# Substitutions in a minibinder against a DUF2141 domain-containing protein

The surface we are looking at belongs to a DUF2141 domain-containing protein. It combines hydrophobic strand residues, a helical stretch bearing tyrosine and tryptophan, and loops rich in charged side chains. An 87-residue minibinder covered it with its third and fourth helices. Every structure and binding verdict here came from computation rather than experiment.

Target sequence: MKTRLLPFPLAAFLTLSAPAFSEGIQLTIEGVRNNAGNVLVLVFDNAKDYEALNYWNAVGYAEISAQTGIVRHNFSALNEGPYAVFLFHDENGDEDLNTRGNHLLEGVGGSGAPNREDDPNFSQASVLPGKVTVGVHYDK

Starting binder: SKKLTKEELYEKAEEIVEELKDDVSKEEIEKFRKATKEVLKKFEDEELIDEKEFFQELLKEMRENGLNYKFRIFVKREIFKVPRDNY

The predicted pose of the binder on its target:
């Protein structure tokens, strides 16, 4: 009856495997100005698709109901990297999904983009798996 | 994605101009029109052009010429109009 042993090594293994490994990208989106529509998130794993916005090749996609302040989403399968994140606040939501709307101007963000006018290339936008915080920036 | 004529694509680009005309200078508008025409030249041998491909080339042209970020945002949104999985 000796194999009950490993209680601390086992507990250490459990600690290593569970809480430190919320896998993938744990995205926090800050500065959402209202609860209208959705925040649309794209994650790319290469420069070509990111810079061309080949959204059909995005390795992560989410359409998240907007909430004033903070919105969160986990991409649990994105465990390699580097990744680039691009997002925008579509305040019109599903009613205008297939038409452009002036509201798509309202809020944009991305990894490596501290301001609305920023347009980082893939290298400048690159993040590794883990906690990632991105701000949404509106005109004025 | 849709295939459009050069004239239809120019009209879509002019719709962007109409939306932004009060928010950007006339010089910035002329830069955008010039970028649009340069991209249309790249497709001169095609009678019908993929709309997303056109706006992707336009975004690239605009980056190379340092156009106002508001035009870049509008062109990015044209690329996103039809999400891949939206049927």
């Amino acid at each position: 009856m000796k194999t009950r042993l490993l209680p601390f090594p086992l507990a250490a293994f459990l600690t290593l495997s569970a809480p430190a490994f919320s896998e993938g990208i744990q995205l926090t989106i800050e500065g959402v100005r209202n609860n209208a529509g959705n925040v649309l998130v794209l994650v790319f794993d290469n420069a070509k698709d990111y810079e061309a916005l080949n959204y059909w090749n995005a390795v992560g996609y989410a359409e998240i109901s907007a909430q004033t302040g903070i919105v969160r989403h986990n991409f649990s399968a994105l465990n390699e990297g580097p990744y680039a994140v691009f997002l925008f606040h579509d305040e019109n939501g599903d009613e205008d999904l297939n038409t452009r709307g002036n509201h798509l101007l309202e809020g944009v963000g991305g990894s490596g983009a501290p301001n609305r006018e920023d347009d980082p290339n893939f290298s400048q936008a690159s993040v590794l798996p883990g906690k990632v915080t991105v701000g949404v920036h509106y005109d004025k | 994605s849709k295939k459009l004529t050069k004239e239809e694509l120019y009209e879509k680009a002019e719709e962007i101009v109409e939306e932004l005309k009060d928010d950007v200078s006339k010089e910035e508008i002329e830069k955008f029109r010039k970028a649009t025409k340069e991209v249309l030249k790249k497709f001169e041998d095609e009678e019908l052009i993929d709309e997303k491909e056109f706006f992707q080339e336009l975004l690239k042209e605009m980056r190379e010429n340092g156009l106002n970020y508001k035009f870049r945002i509008f062109v990015k949104r044209e690329i996103f109009k039809v999400p891949r999985d939206n049927y």

A script made each variant from the incumbent, the best design so far, and substitutions were carried forward only when the variant outranked it.

## Ile79Leu

Binder Ile79, on helix 4, rested against target Leu53 and Tyr55. With leucine there, predicted binding was greatly diminished. Leu79 kept Leu53 but lost Tyr55, as did binder Lys52, suggesting that isoleucine's branching fitted this spot better.

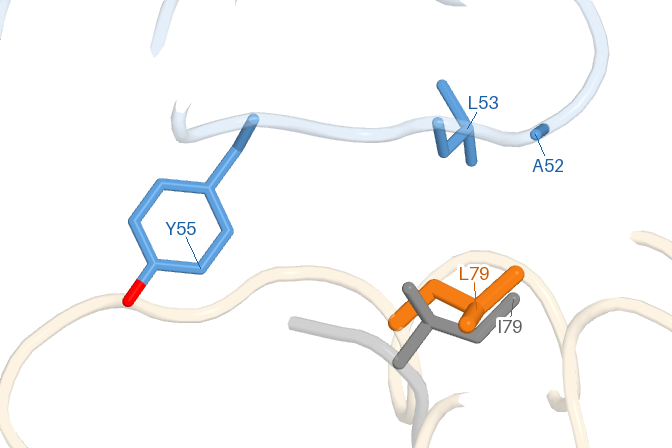
Ile79Leu beside target Ala52, Leu53 and Tyr55, with the old side chain gray, the new one orange and the target's residues blue. Throughout, dashed lines are the polar contacts of just the one model drawn; some don't hold up in repeat predictions, and the text doesn't count them.

## Arg63Lys and Glu78Gln

Binder Arg63, on helix 3, hydrogen-bonded to the target's Glu51 backbone and formed a salt bridge with its Asp119; binder Glu78 had no steady partner. Versus the incumbent, this variant was predicted to be much the weaker binder. It could not be placed reliably, and the pairing left each substitution's share unclear.

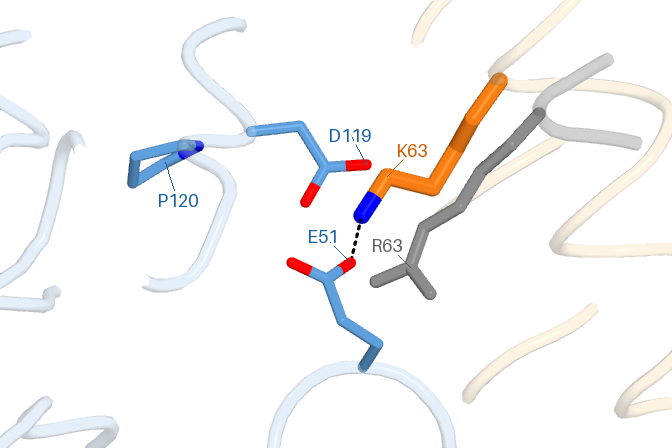
Arg63Lys near target Glu51, Asp119 and Pro120.

## Arg72His

On helix 4, binder Arg72 also paired with target Asp119, and hydrogen-bonded to the target's Glu117 backbone. In the modelled complex, the histidine variant bound far less favorably than the incumbent. No dependable arrangement emerged, so lost charge could not be distinguished from a poorly fitting ring.

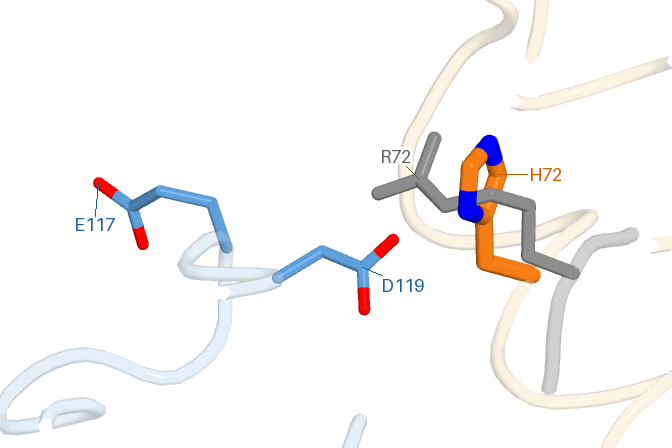
Arg72His with target Glu117 and Asp119.

## Ile79Ala

We return to binder Ile79, against target Leu53 and Tyr55. Ile79Ala is worth a look, because it severely impaired predicted binding. The complex was left uncertain; a methyl group was probably too small to cover that hydrophobic patch.

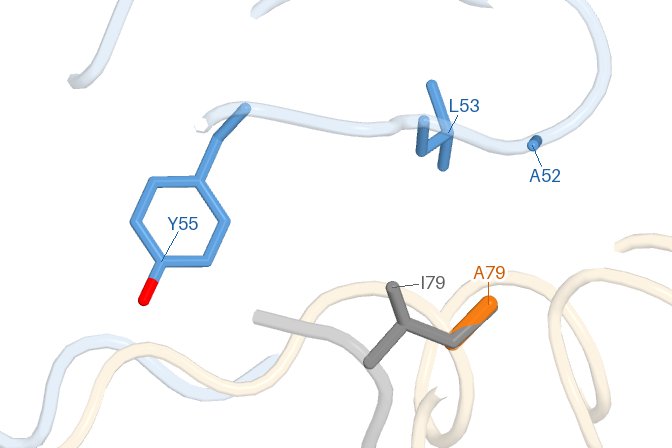
Ile79Ala beside target Ala52, Leu53 and Tyr55.

## Arg77Met

Binder Arg77, on helix 4, hydrogen-bonded to the target's His103 backbone but sat near another positive charge, target Arg116. With methionine, predicted binding was enhanced, and this variant became the incumbent.

Met77 lay against target Phe86 and Phe88, while binder Arg84 lost touch with target Tyr55. Relieving repulsion and bringing a neutral side chain to those rings plausibly outweighed the lost hydrogen bond.

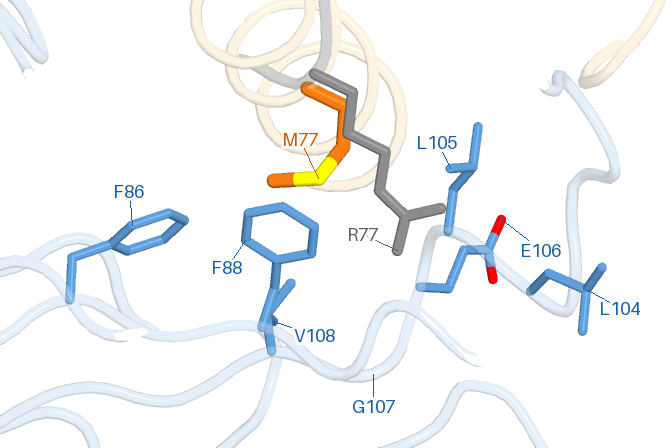
Arg77Met among target Phe86, Phe88 and Leu104 through Val108.

## Tyr69Gly and Glu78Asp

On helix 4, binder Tyr69 leaned on target Arg116 and Glu117, and binder Glu78 now formed a salt bridge with target Arg100. Against the incumbent, the double variant was computed to be far weaker. Its placement was unreliable. Glycine removes the ring and can loosen a helix, and aspartate shortens the acid's reach; either might have been responsible.

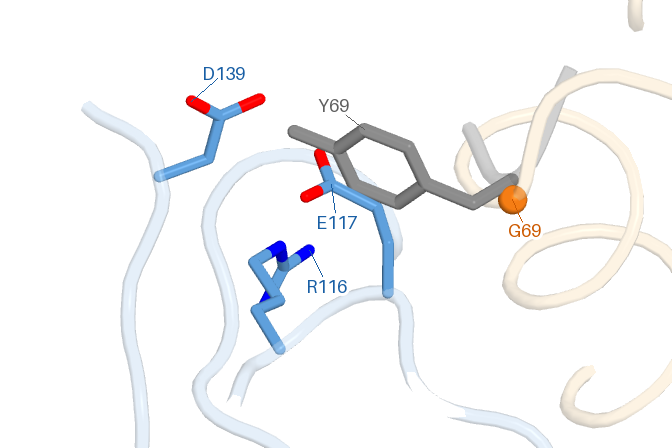
Tyr69Gly near target Arg116, Glu117 and Asp139.

## Lys81Arg

Binder Lys81, on helix 4, donated a hydrogen bond to the target's Thr99 backbone. In the modelled complex, the arginine variant bound about as favorably as the incumbent, so lysine stayed. Arg81 lacked that bond and approached the like-charged target Arg100, suggesting that little depended on this contact.

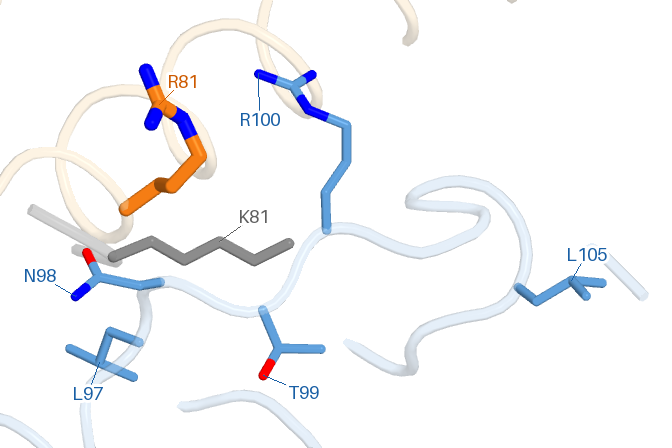
Lys81Arg alongside target Leu97 through Arg100, and Leu105.

## Ile73Val

Binder Ile73, also on helix 4, nestled against target Val108 and Arg116. Ile73Val deserves attention because it sharply impaired predicted binding. There was no trustworthy structure to inspect, but valine is just one carbon smaller, so close filling of this space probably mattered.

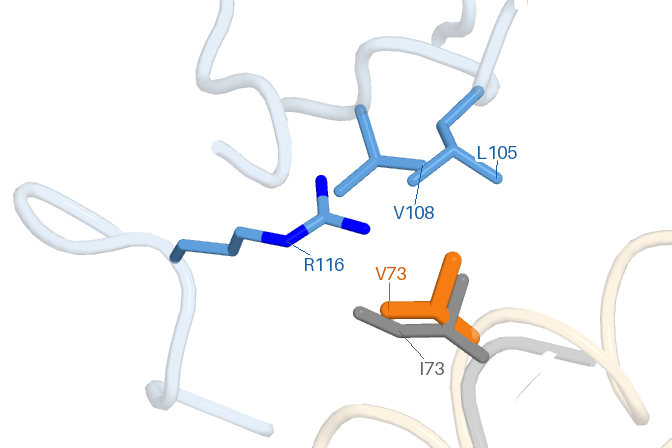
Ile73Val with target Leu105, Val108 and Arg116.

## Arg63Lys

Binder Arg63 still linked the target's Glu51 backbone and Asp119. With lysine as the only substitution, predicted binding was greatly diminished. The binder's position became uncertain. Positive charge alone was apparently insufficient, perhaps because arginine's broad guanidinium group can span partners that lysine's amine cannot.

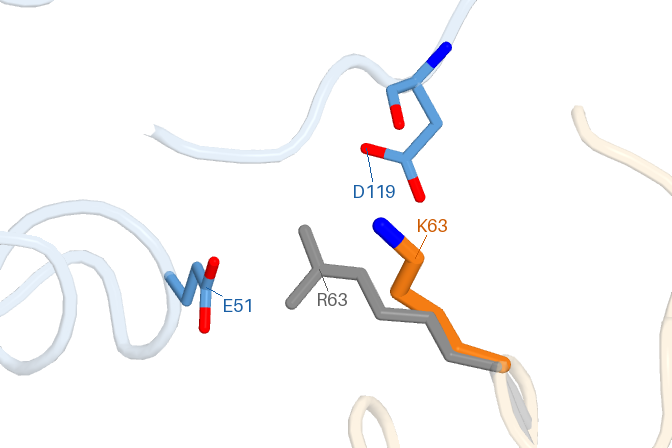
Arg63Lys laid onto the earlier design's pose, with target Glu51 and Asp119.

## Phe80Ile

Binder Phe80, on helix 4, touched target Leu40, Leu42, Tyr55 and Phe88. Versus the incumbent, Phe80Ile was predicted to be the stronger binder, and it was carried forward with Met77.

Ile80 kept target Phe88 and exchanged the other partners for Leu53 and Phe86. The contact stayed hydrophobic, and a compact, branched side chain may have let the helix settle more comfortably than the ring did.

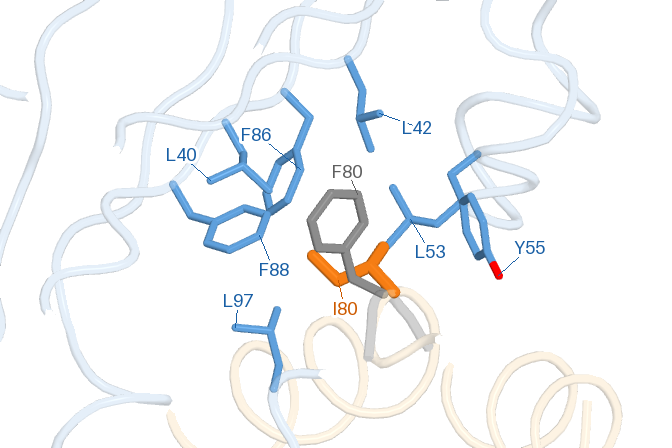
Phe80Ile among target Leu40, Leu42, Leu53, Tyr55, Phe86 and Phe88.

## Arg72Thr

Binder Arg72 still held the target's Glu117 backbone and Asp119. In the computed complex, the threonine variant bound about as favorably as the incumbent, which was retained. Thr72 only grazed target Asp119, so this salt bridge looked dispensable here. Histidine's earlier loss may therefore have reflected its shape, although it was tried in a different background.

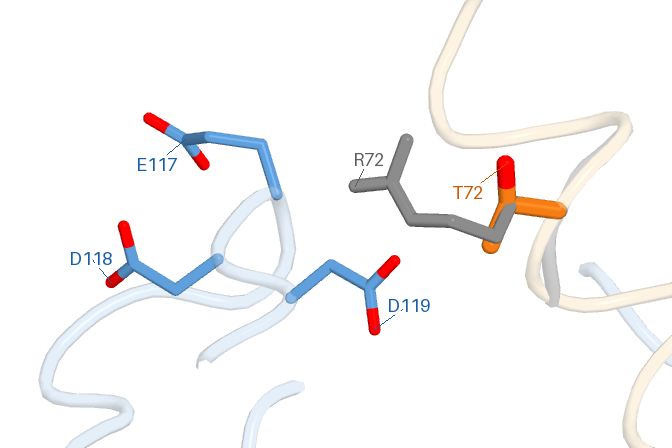
Arg72Thr beside target Glu117, Asp118 and Asp119.

## Tyr69His and Lys76His

Binder Tyr69 lay against target Arg116 and Glu117. Further along helix 4, Lys76 stretched across target Leu53 and Phe86 and paired with Asp119. The double substitution is worth a look, because it badly impaired predicted binding. No clear binding geometry emerged. Histidine offers neither tyrosine's surface area nor lysine's reach and dependable charge, so either change could have contributed.

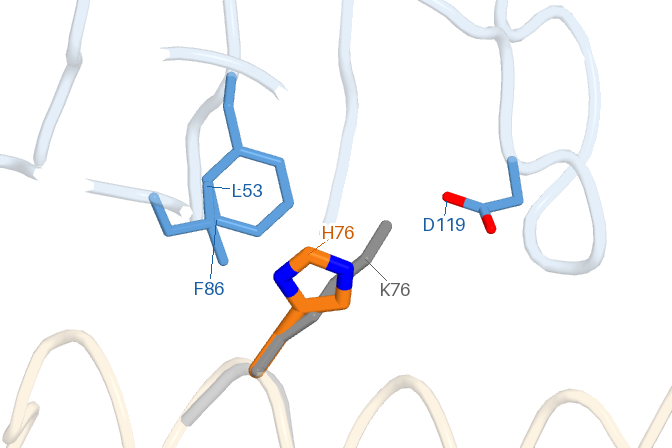
Lys76His laid onto the earlier design's pose, with target Leu53, Phe86 and Asp119.

## Arg63Gly

This substitution removed the binder side chain joining target Glu51 and Asp119. Predicted binding was greatly diminished. Gly63 made no lasting contact, and binder Gln56 stopped resting on target Ala52. Together with the lysine result, this suggested that arginine anchored helix 3.

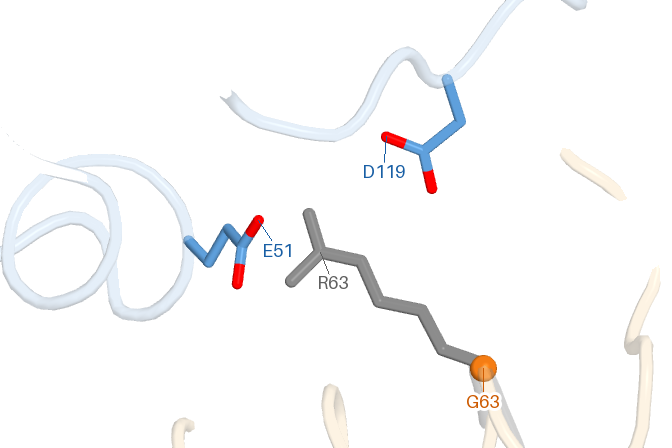
Arg63Gly near target Glu51 and Asp119.

## Met77Asn and Pro83Ala

Binder Met77 now touched target Phe88, while binder Pro83, late in helix 4, had no consistent partner. Versus the incumbent, this variant was expected to be the stronger binder, and both substitutions were kept.

The binder shifted. Asn77 hydrogen-bonded to the target backbone at Gly101, Asn102, Leu104 and Leu105, and rested on Leu105. Ala83 met target Tyr55, and its backbone hydrogen-bonded to target Trp56. Binder Ile73 traded target Val108 for Leu105, while binder Lys52 and Lys76 lost their packing against target Tyr55 and Phe86, respectively.

A neutral amide suits exposed loop backbone, and alanine restores the backbone NH that proline lacks. Either could have helped, but neither was tested alone.

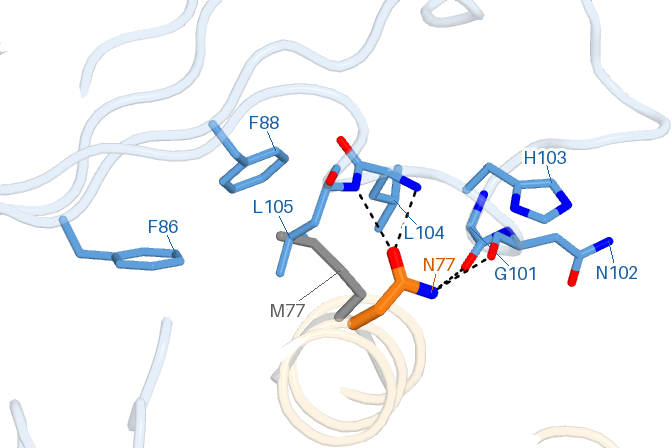
Met77Asn with target Phe86, Phe88 and Gly101 through Leu105.

## Glu19Gln and Gln56Tyr

Binder Glu19, on helix 1, just brushed target His103; binder Gln56, on helix 3, hydrogen-bonded to target Asn54 and the Ala52 backbone. In the modelled complex, this variant bound less favorably than the incumbent.

Gln19 had no steady partner, and Tyr56 merely leaned on target Ala52. Binder Lys52 and Lys81 gained contacts with target Asn54 and Leu104, but binder Arg72, Ile79 and Ile80 each lost some packing. Losing Gln56's hydrogen bonds was a plausible cause, though no variant isolated it.

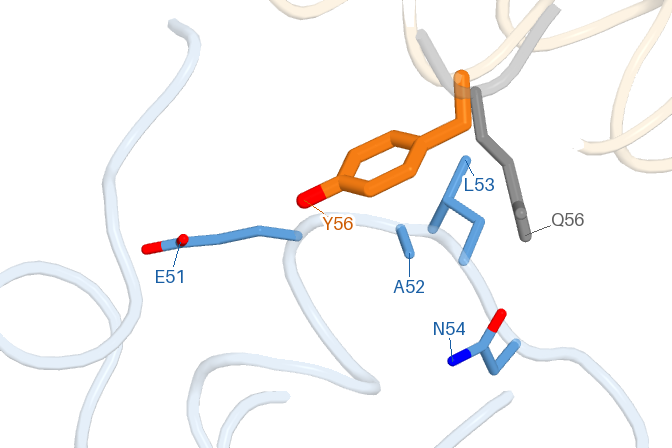
Gln56Tyr beside target Glu51, Ala52, Leu53 and Asn54.

## Tyr87Phe

Binder Tyr87, in a loop, rested on target Trp56. Tyr87Phe merits a look because it hardly moved predicted binding, and tyrosine stayed. Phe87 kept the same contact, so the hydroxyl seemed to add little.

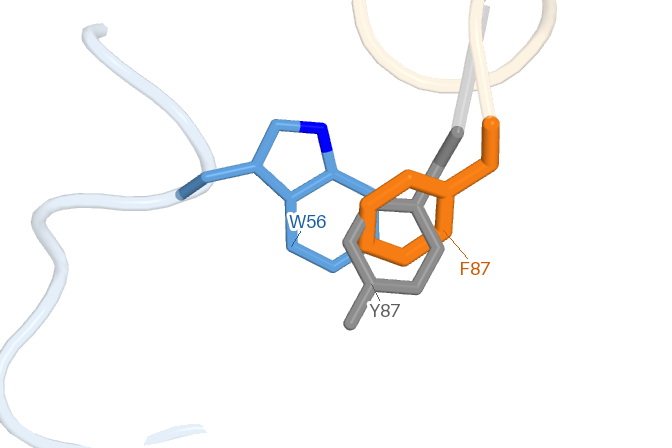
Tyr87Phe against target Trp56.

## The design with Arg77Asn, Phe80Ile and Pro83Ala

The best design carried these three substitutions. Its interface was confidently modelled, and its predicted binding ranked far above the start's.

Final binder: SKKLTKEELYEKAEEIVEELKDDVSKEEIEKFRKATKEVLKKFEDEELIDEKEFFQELLKEMRENGLNYKFRIFVKNEIIKVARDNY

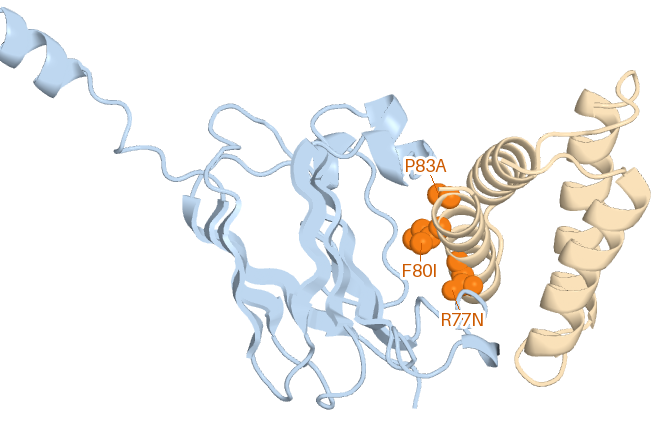
The whole final complex, with the target pale blue, the binder pale orange and the side chains that differ from the start as orange spheres.

So what did this target want? The predictions favored branched hydrophobic side chains along binder helix 4: Ile73 against target Leu105 and Arg116, Ile79 against target Leu53, and Ile80 over the target's aromatic rings. Around that core, they favored arginine at binder position 63, linking target Glu51 and Asp119, and a neutral residue at 77, best of all asparagine facing the target's loop backbone, accompanied by alanine at 83.

They also supported keeping binder Gln56, Tyr69 and Lys76, although that evidence came only from paired substitutions. The binder tolerated threonine at 72, arginine at 81 and phenylalanine at 87. The predictions argued against histidine at 72, arginine at 77 near target Arg116, and trimming or reshaping the side chains at 63, 73 and 79, where even conservative substitutions carried a large computed cost.